# Replacements in an antibody Fv directed at vitellogenin-1

The target was vitellogenin-1 (vit-1) of Caenorhabditis elegans.

Target sequence: SVCKVQKNQIRTFDDVLYNTPLTTCYSLIAKDCSEEPTFAVLSKKTEKNSEEMIIKVIRGEQEIVAQLQNEEIRVKVDGKKILSEDYSAHQIERLGESDIVIELPEGEVRFDGYTIKTQLPSYSRKNQLCGLCGNNDDESTNEFYTSDNTETKDIEEFHRSYLLKNEECE

Starting Fv, numbered sequentially along each chain: VH: EVQLVQSGAEVKKPGSSVKVSCKASGGTFSTYVISWVRQAPGQGLEWMGVIIPIFGKANYAQKFQGRVTITADESTSTAYMELSSLRSEDTAVYYCARGPNYRTTFDYWGQGTLVTVSS VL: NFMLTQPHSVSESPGKTVTISCTRSSGSIASNYVQWYQQRPGSAPTTVIYDDNQRPSGVPDRFSGSIDSSSNSASLTISGLKTEDEADYYCQSYDSRNHPVVFGGGTKLTVL

In silico complex, binder last:
């Protein structure tokens, strides 16, 4: 299953397409919501009116932050900038000048500054995923569960429940 | 600007519990780790444990396992440390500290909370 | 578990250079990053060195950190000592297996 975030739209793991104008606050894209969480994928816009994003991946004990800077992907692991020759030591692969893959425990995240593709196996984490990418339950009709696991038909309530607001973002 | 503001000093009796709060401002609370570190009078720094708020999981130093509970409330951007079965040797200043990973560095520290345990 | 051993105290005159050692008892010092914290009396600690040898913004370049694998130790070096450098200094590292944070016992620096 693949979830795609691009151009203020999300196509969920269950192939539901909707508009989600991300903000400069992080939103939870996809997370392992089991009793033993292993990863979280978050994203925000670089600027209010930009299609360019910053991605944050929390993978076990590591924090990986990536963004496009001067037409090249810049990666920080645990707050430290790393060079492309060191990517493999952190289970990151460079696919092009501005295109990377970040390995997850049972999948991967591909990012190029403008598009986030989260790919997970169909059997892995079924009904235990949460976030704007949905729960990966093979049903396209009931994709909108808020962060407190309440079903809603209100896209804005759904989106807001995964928004991580603070006083420095909007 | 990142700021960690802790609750005020407390005086407790042996056998009771204390719960210290740490309110974070600046940055995205859920995506950082919060550690608790204490310092007895005239002594060095002692790590007690950590919480990763986005996962809701805490890990504790073995010395404190079973007596300490570390929690986080994302809606208020506040971490808590509760220490039970207090003894006189638990008299210390308790700090919260923030970092991207508890294994690398603590880039911001709270002001400290003095807990005095006496009869 | 491992321990980080620091000298209890060091002293030196203003303008001189001091080195504070931090020796790891088991496992390699080079396997995990070492941080250094400065703590003035009555204050919370502040970082002066992270990731072995990096300075946070605002820390003068007279503070430097290094690793010596042969002695299994880290060092904090402060050159051009000033009276304001008088403080307690702690090294810190971690054990990747159990992820406990370990602090050294602390070194009291006196500037005479």
């Amino acid at each position: 299953s693949v979830c795609k975030v691009q151009k203020n739209q999300i196509r969920t793991f269950d192939d539901v397409l909707y508009n989600t104008p991300l903000t400069t606050c992080y939103s939870l894209i996809a997370k392992d919501c089991s009793e033993e969480p292993t990863f979280a994928v978050l994203s925000k816009k670089t600027e209010k009116n930009s299609e360019e994003m910053i991605i944050k991946v929390i993978r076990g004990e590591q924090e990986i932050v990536a963004q496009l800077q001067n037409e090249e992907i810049r990666v920080k692991v645990d707050g430290k900038k790393i060079l492309s020759e060191d990517y493999s030591a952190h289970q990151i692969e460079r696919l092009g000048e501005s295109d990377i893959v970040i390995e997850l425990p049972e999948g991967e995240v591909r990012f190029d500054g403008y598009t986030i593709k989260t790919q997970l196996p169909s059997y892995s984490r079924k009904n235990q995923l949460c976030g704007l990418c949905g729960n990966n339950d093979d049903e396209s009709t009931n994709e909108f569960y808020t962060s407190d696991n309440t079903e809603t038909k209100d896209i804005e309530e759904f989106h807001r429940s995964y928004l991580l607001k603070n006083e420095e973002c909007e | 600007e990142v700021q960690l503001v802790q609750s005020g000093a407390e005086v407790k009796k042996p056998g009771s519990s204390v719960k210290v709060s740490c309110k974070a401002s600046g940055g995205t609370f859920s995506t950082y780790v919060i550690s608790w570190v204490r310092q007895a009078p005239g002594q060095g720094l002692e790590w007690m444990g950590v919480i990763i708020p986005i996962f809701g999981k805490a890990n504790y130093a073995q010395k404190f396992q079973g007596r300490v509970t570390i929690t986080a409330d994302e809606s208020t951007s506040t971490a808590y440390m509760e220490l039970s079965s207090l003894r006189s040797e638990d008299t210390a200043v308790y700090y919260c500290a923030r970092g991207p990973n508890y294994r690398t560095t603590f880039d911001y520290w709270g002001q400290g909370t003095l807990v005095t345990v006496s009869s | 578990n491992f321990m980080l051993t620091q000298p209890h105290s060091v002293s030196e005159s203003p303008g001189k250079t001091v080195t504070i050692s931090c020796t790891r008892s088991s496992g390699s010092i080079a396997s995990n990053y070492v941080q250094w914290y400065q703590q003035r009396p009555g204050s919370a600690p502040t970082t002066v060195i992270y990731d072995d040898n990096q300075r946070p913004s605002g820390v003068p370049d007279r503070f430097s950190g290094s690793i010596d694998s042969s002695s299994n130790s880290a060092s904090l070096t402060i050159s051009g000592l000033k009276t304001e450098d008088e403080a307690d200094y702690y090294c810190q590292s971690y054990d990747s297996r159990n992820h406990p944070v370990v602090f050294g016992g602390g070194t009291k620096l006196t500037v005479l």

All structures and binding effects were predicted computationally, and none was measured.

(1) Once VL D51E was introduced, the Fv was predicted to bind as poorly as the starting design, which remained the incumbent. Neither could be placed reliably on the target, so no contacts could be assigned to either acidic side chain in CDR-L2.

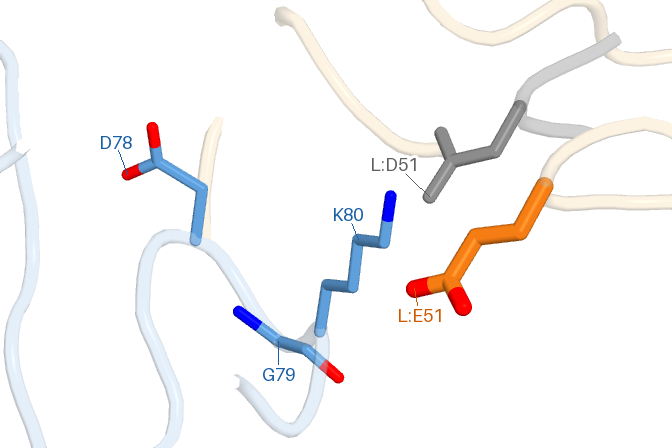
VL D51E, with the old side chain in gray, the new one in orange and target D78, G79 and K80 in blue. Dashes in these pictures mark polar contacts in a single prediction; the text goes by what most predictions agree on, which may be fewer bonds.

(2) Swapping in VH T31I left an equally poor predicted binder and was not retained. Exchanging a hydroxyl-bearing side chain for a hydrophobic one in CDR-H1 left the binding mode unresolved.

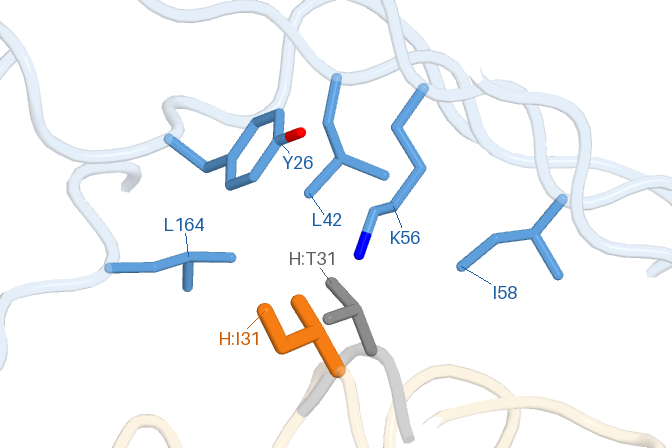
VH T31I with target Y26, L42, K56, I58 and L164.

(3) With VH F55R + N101H, the modelled Fv appeared to bind just as poorly, and the incumbent stood. These replacements in CDR-H2 and CDR-H3 again yielded no dependable interface to interpret.

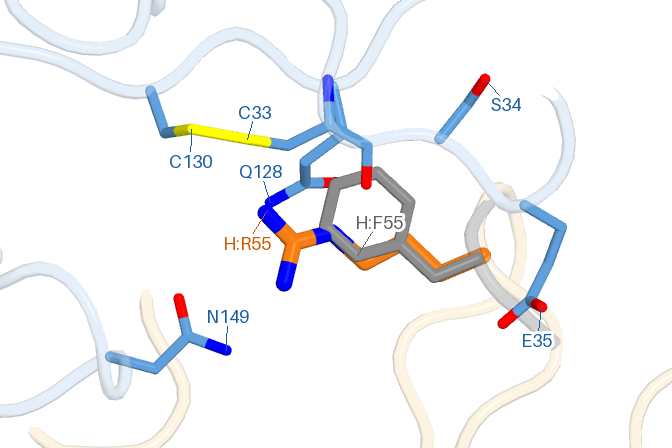
VH F55R, with the old binder superposed on the new pose, near target C33, S34, E35 and Q128.

(4) Once VL D51E + N53Y + V101W was introduced, the Fv became a tighter predicted binder and the new incumbent. A defined binding mode emerged, in which VL E51 grazed target K80, VL W101 in CDR-L3 grazed target E61, and VL Y53 made no lasting contact. The longer glutamate may have reached the lysine more easily, but such marginal contacts did not explain the gain or single out one replacement.

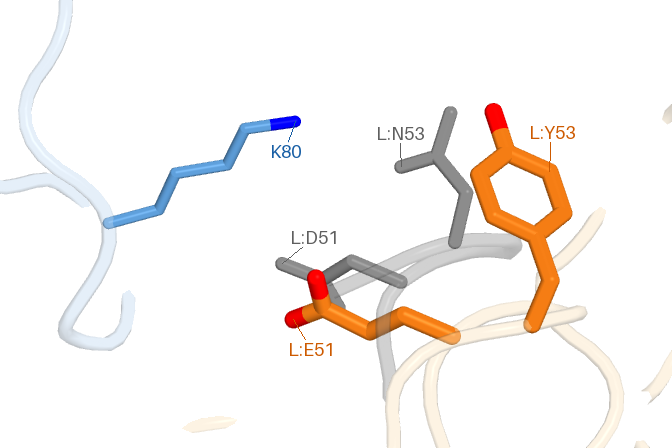
VL D51E + N53Y with target K80.

(5) Swapping in VH G26H + S30W + F55M + N101K gave a far weaker predicted binder, which was discarded. In the incumbent, the VH G26 backbone hydrogen-bonded to target E167, VH S30 lay against target L164, and VH N101 brushed target E61, E63 and D78. VH F55 nestled among target P37, F39, I58 and G60, a largely nonpolar patch suited to an aromatic ring. The variant could not be placed reliably. Loss of that ring or crowding in CDR-H1 may have contributed, but the effects were not separated.

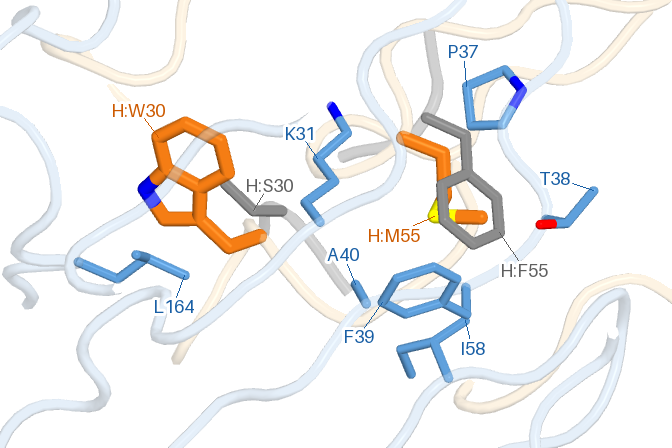
VH S30W + F55M with target residues including P37, F39, I58 and L164.

(6) With VH I52R + VL N32D + VL R97S + VL P100Y, the modelled Fv appeared to bind far more tightly and became the incumbent. VH I52 in CDR-H2 had rested against target E61, whereas the arginine lay along target I58 and hydrogen-bonded to the E61 backbone. The three VL positions made no persistent contact before or after, yet VL Y94 and VL H99 gained hydrogen bonds to target E61. Arginine, with an aliphatic stem and a hydrogen-bonding tip, plausibly suited this border between nonpolar and acidic surface, although the VL replacements may have helped indirectly.

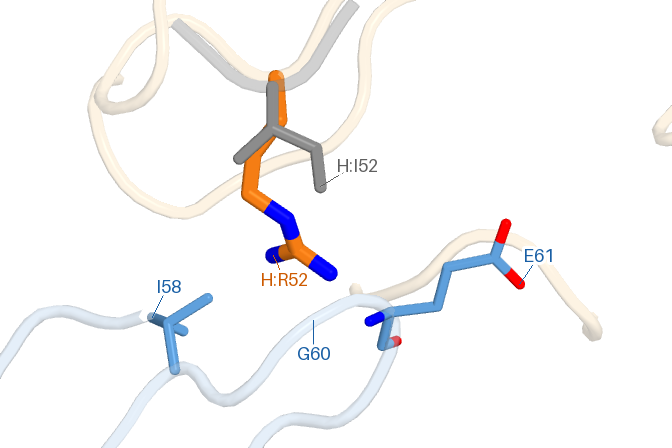
VH I52R with target I58, G60 and E61.

(7) Once VH G99S + P100R + T105A was introduced into CDR-H3, predicted binding became slightly weaker, and the incumbent was kept. VH P100 had only skimmed target E63. The arginine formed a salt bridge with it and reached target D78 and G79, while VH N101 gained a hydrogen bond to the target E61 backbone. VH positions 99 and 105 had no stable contact in either design. The added contacts did not account for the decline, which might have reflected altered loop conformation after loss of glycine and proline.

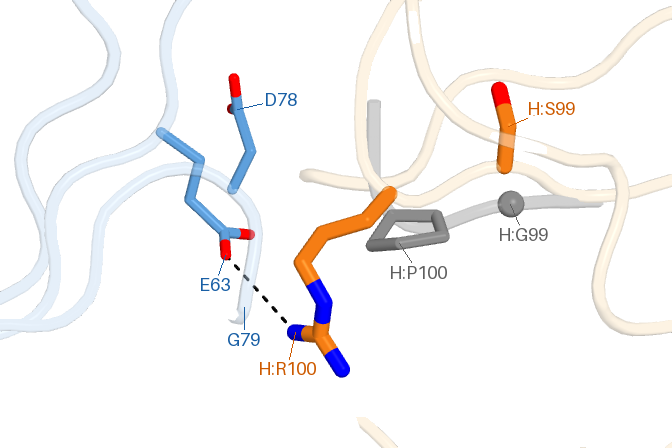
VH G99S + P100R with target E63, D78 and G79.

(8) Swapping in VH I54W left a far weaker predicted binder and was rejected. The isoleucine had packed against target L42 and hydrogen-bonded through its backbone to target K31, whereas the variant had no well-defined binding mode. This replacement alone sufficed for the loss, probably because the indole was too large for the site.

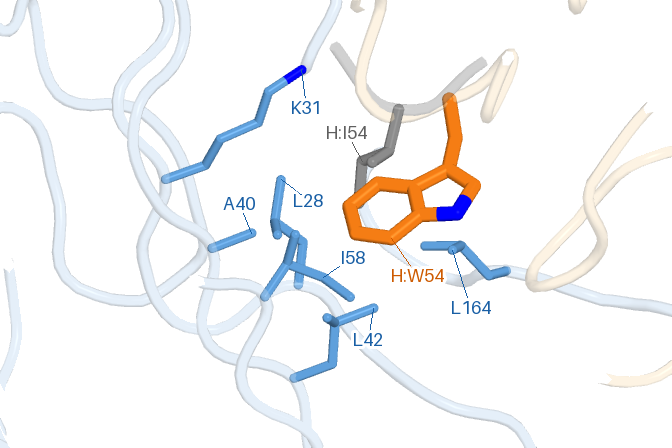
VH I54W with target residues including L28, K31, A40 and L42.

(9) With VH R52I + T105Y, the modelled Fv appeared to bind far less tightly, and the incumbent stood. The reversion removed the arginine that had engaged target I58 and E61, and the complex became uncertain. This agreed with a role for VH R52 in variant 6, although a bulky tyrosine at VH 105, previously without lasting contact, could also have been disruptive.

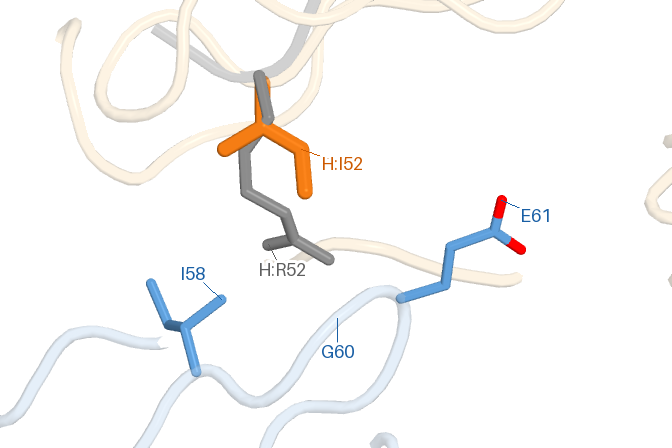
VH R52I with target I58, G60 and E61.

(10) Once VH T28Y was introduced, the Fv became a tighter predicted binder and took over as incumbent. The CDR-H1 threonine had packed against target Y26 and L164. Tyrosine kept both contacts, extended to target N166, and hydrogen-bonded to that residue and to the target Y26 backbone. Its ring and hydroxyl apparently outweighed losses nearby: the VH G27 backbone bond to target N166, and both the packing of VH T31 against target L42 and its hydrogen bond to target K56.

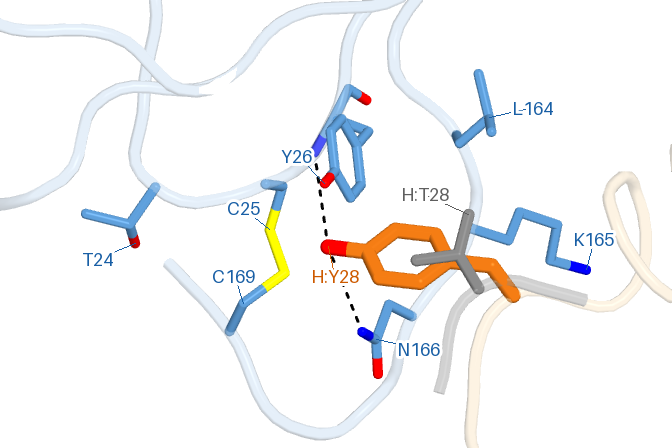
VH T28Y with target residues including Y26, L164 and N166.

(11) Swapping in VH T31L + VH T105P + VL N98L left predicted binding about the same, and the variant was not adopted. VH T31 had contacted target I58, while leucine instead met target L42, K56 and L164. VH F55 gained contact with target A40, and VH R103 with target D78. The other two replaced positions remained without stable contacts. Broader packing thus brought no evident net benefit.

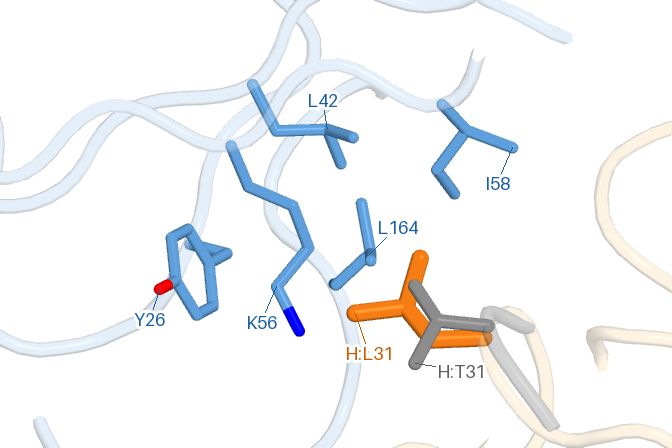
VH T31L with target Y26, L42, K56, I58 and L164.

(12) With VH P100E + VL Y53N, the modelled Fv appeared to bind less tightly and was set aside. Where proline had lightly touched target E63, glutamate brought a like charge close to it. VH Y28 also lost its bond to the target Y26 backbone while gaining contact with target C169. Repulsion was a plausible cause, but the VL reversion could not be excluded, even though neither residue at VL 53 consistently contacted the target.

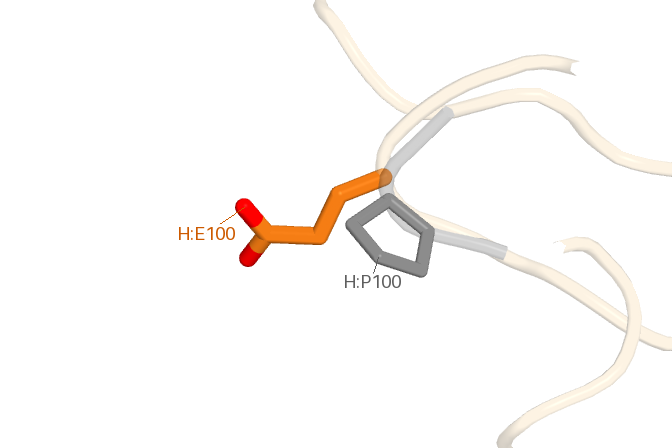
VH P100E, with no target residue near enough to be drawn.

(13) Once VH T31I + T105P was introduced, the Fv became a weaker predicted binder, and the incumbent remained. Isoleucine kept the threonine's contact with target I58 and added target Y26, L42, K56 and L164, while VH 105 stayed unengaged. However, VH Y28 lost its hydrogen bond to target N166, VH S30 left target L164, and VH I54 shifted its packing from target L42 to K31. VH E1 also approached the like charges of target E167 and E168. Because VH T105P had been tolerated in variant 11, albeit alongside VL N98L, displacement of neighbors by the β-branched isoleucine seemed the likelier explanation.

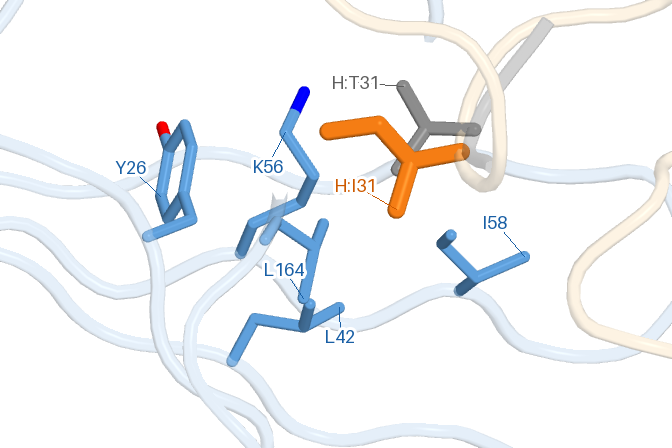
VH T31I with target Y26, L42, K56, I58 and L164.

(14) Swapping in VH Y28T + R52Y left a far weaker predicted binder, which was discarded. The variant gave up both the tyrosine that engaged target Y26, L164 and N166 and the arginine lying against target I58, and it could not be positioned reliably. Variant 10 suggested a cost for the reversion, but the share due to VH R52Y was unresolved.

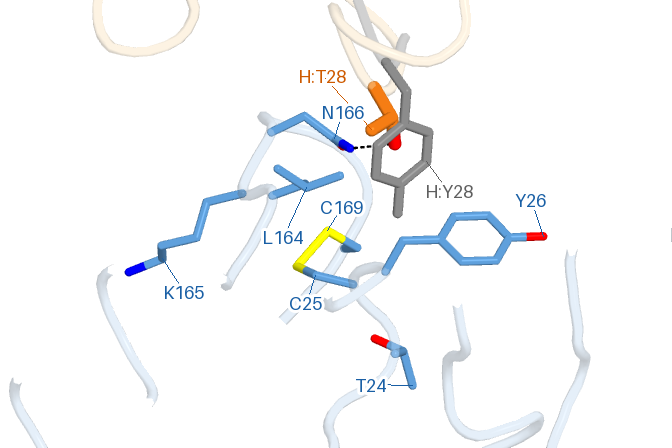
VH Y28T with target residues including Y26, L164 and N166.

Variant 10 was the best design overall, carrying VH T28Y + I52R and VL N32D + D51E + N53Y + R97S + P100Y + V101W. It was predicted to bind far better than the starting Fv, with an interface modelled at moderate confidence.

Final Fv: VH: EVQLVQSGAEVKKPGSSVKVSCKASGGYFSTYVISWVRQAPGQGLEWMGVIRPIFGKANYAQKFQGRVTITADESTSTAYMELSSLRSEDTAVYYCARGPNYRTTFDYWGQGTLVTVSS VL: NFMLTQPHSVSESPGKTVTISCTRSSGSIASDYVQWYQQRPGSAPTTVIYEDYQRPSGVPDRFSGSIDSSSNSASLTISGLKTEDEADYYCQSYDSSNHYWVFGGGTKLTVL

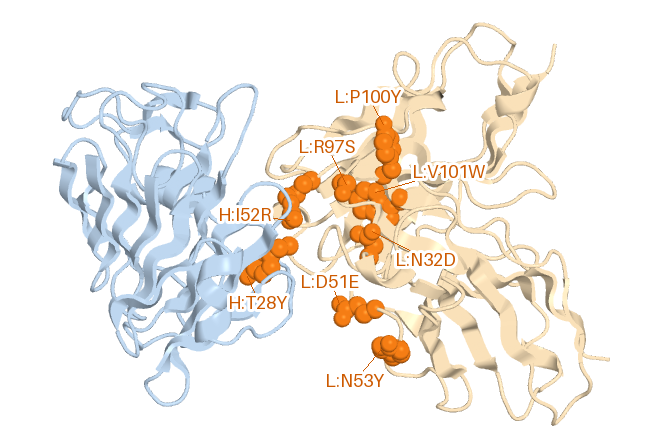
The final complex, with the target in pale blue, the binder in pale orange and side chains differing from the start as orange spheres.

Overall, the predictions favored an interface carried mainly by CDR-H1 and CDR-H2. The clearest preferences were for tyrosine at VH 28, packing and hydrogen-bonding among target Y26, L164 and N166, and for a compact aliphatic side chain at VH 54 beside target L42. Combined replacements also supported arginine at VH 52 against target I58 and an aromatic ring at VH 55 against target P37, F39 and I58. Polar contacts that were never varied completed the site, including a salt bridge from VH K57 to target E36 and hydrogen bonds from VL Y94 and VL H99 to target E61 and from VL Y33 to target K80. The predictions disfavored tryptophan at VH 54 and, less certainly, isoleucine at VH 31 and either charge in place of VH P100. They did not reward extra contacts as such, particularly where established ones were displaced.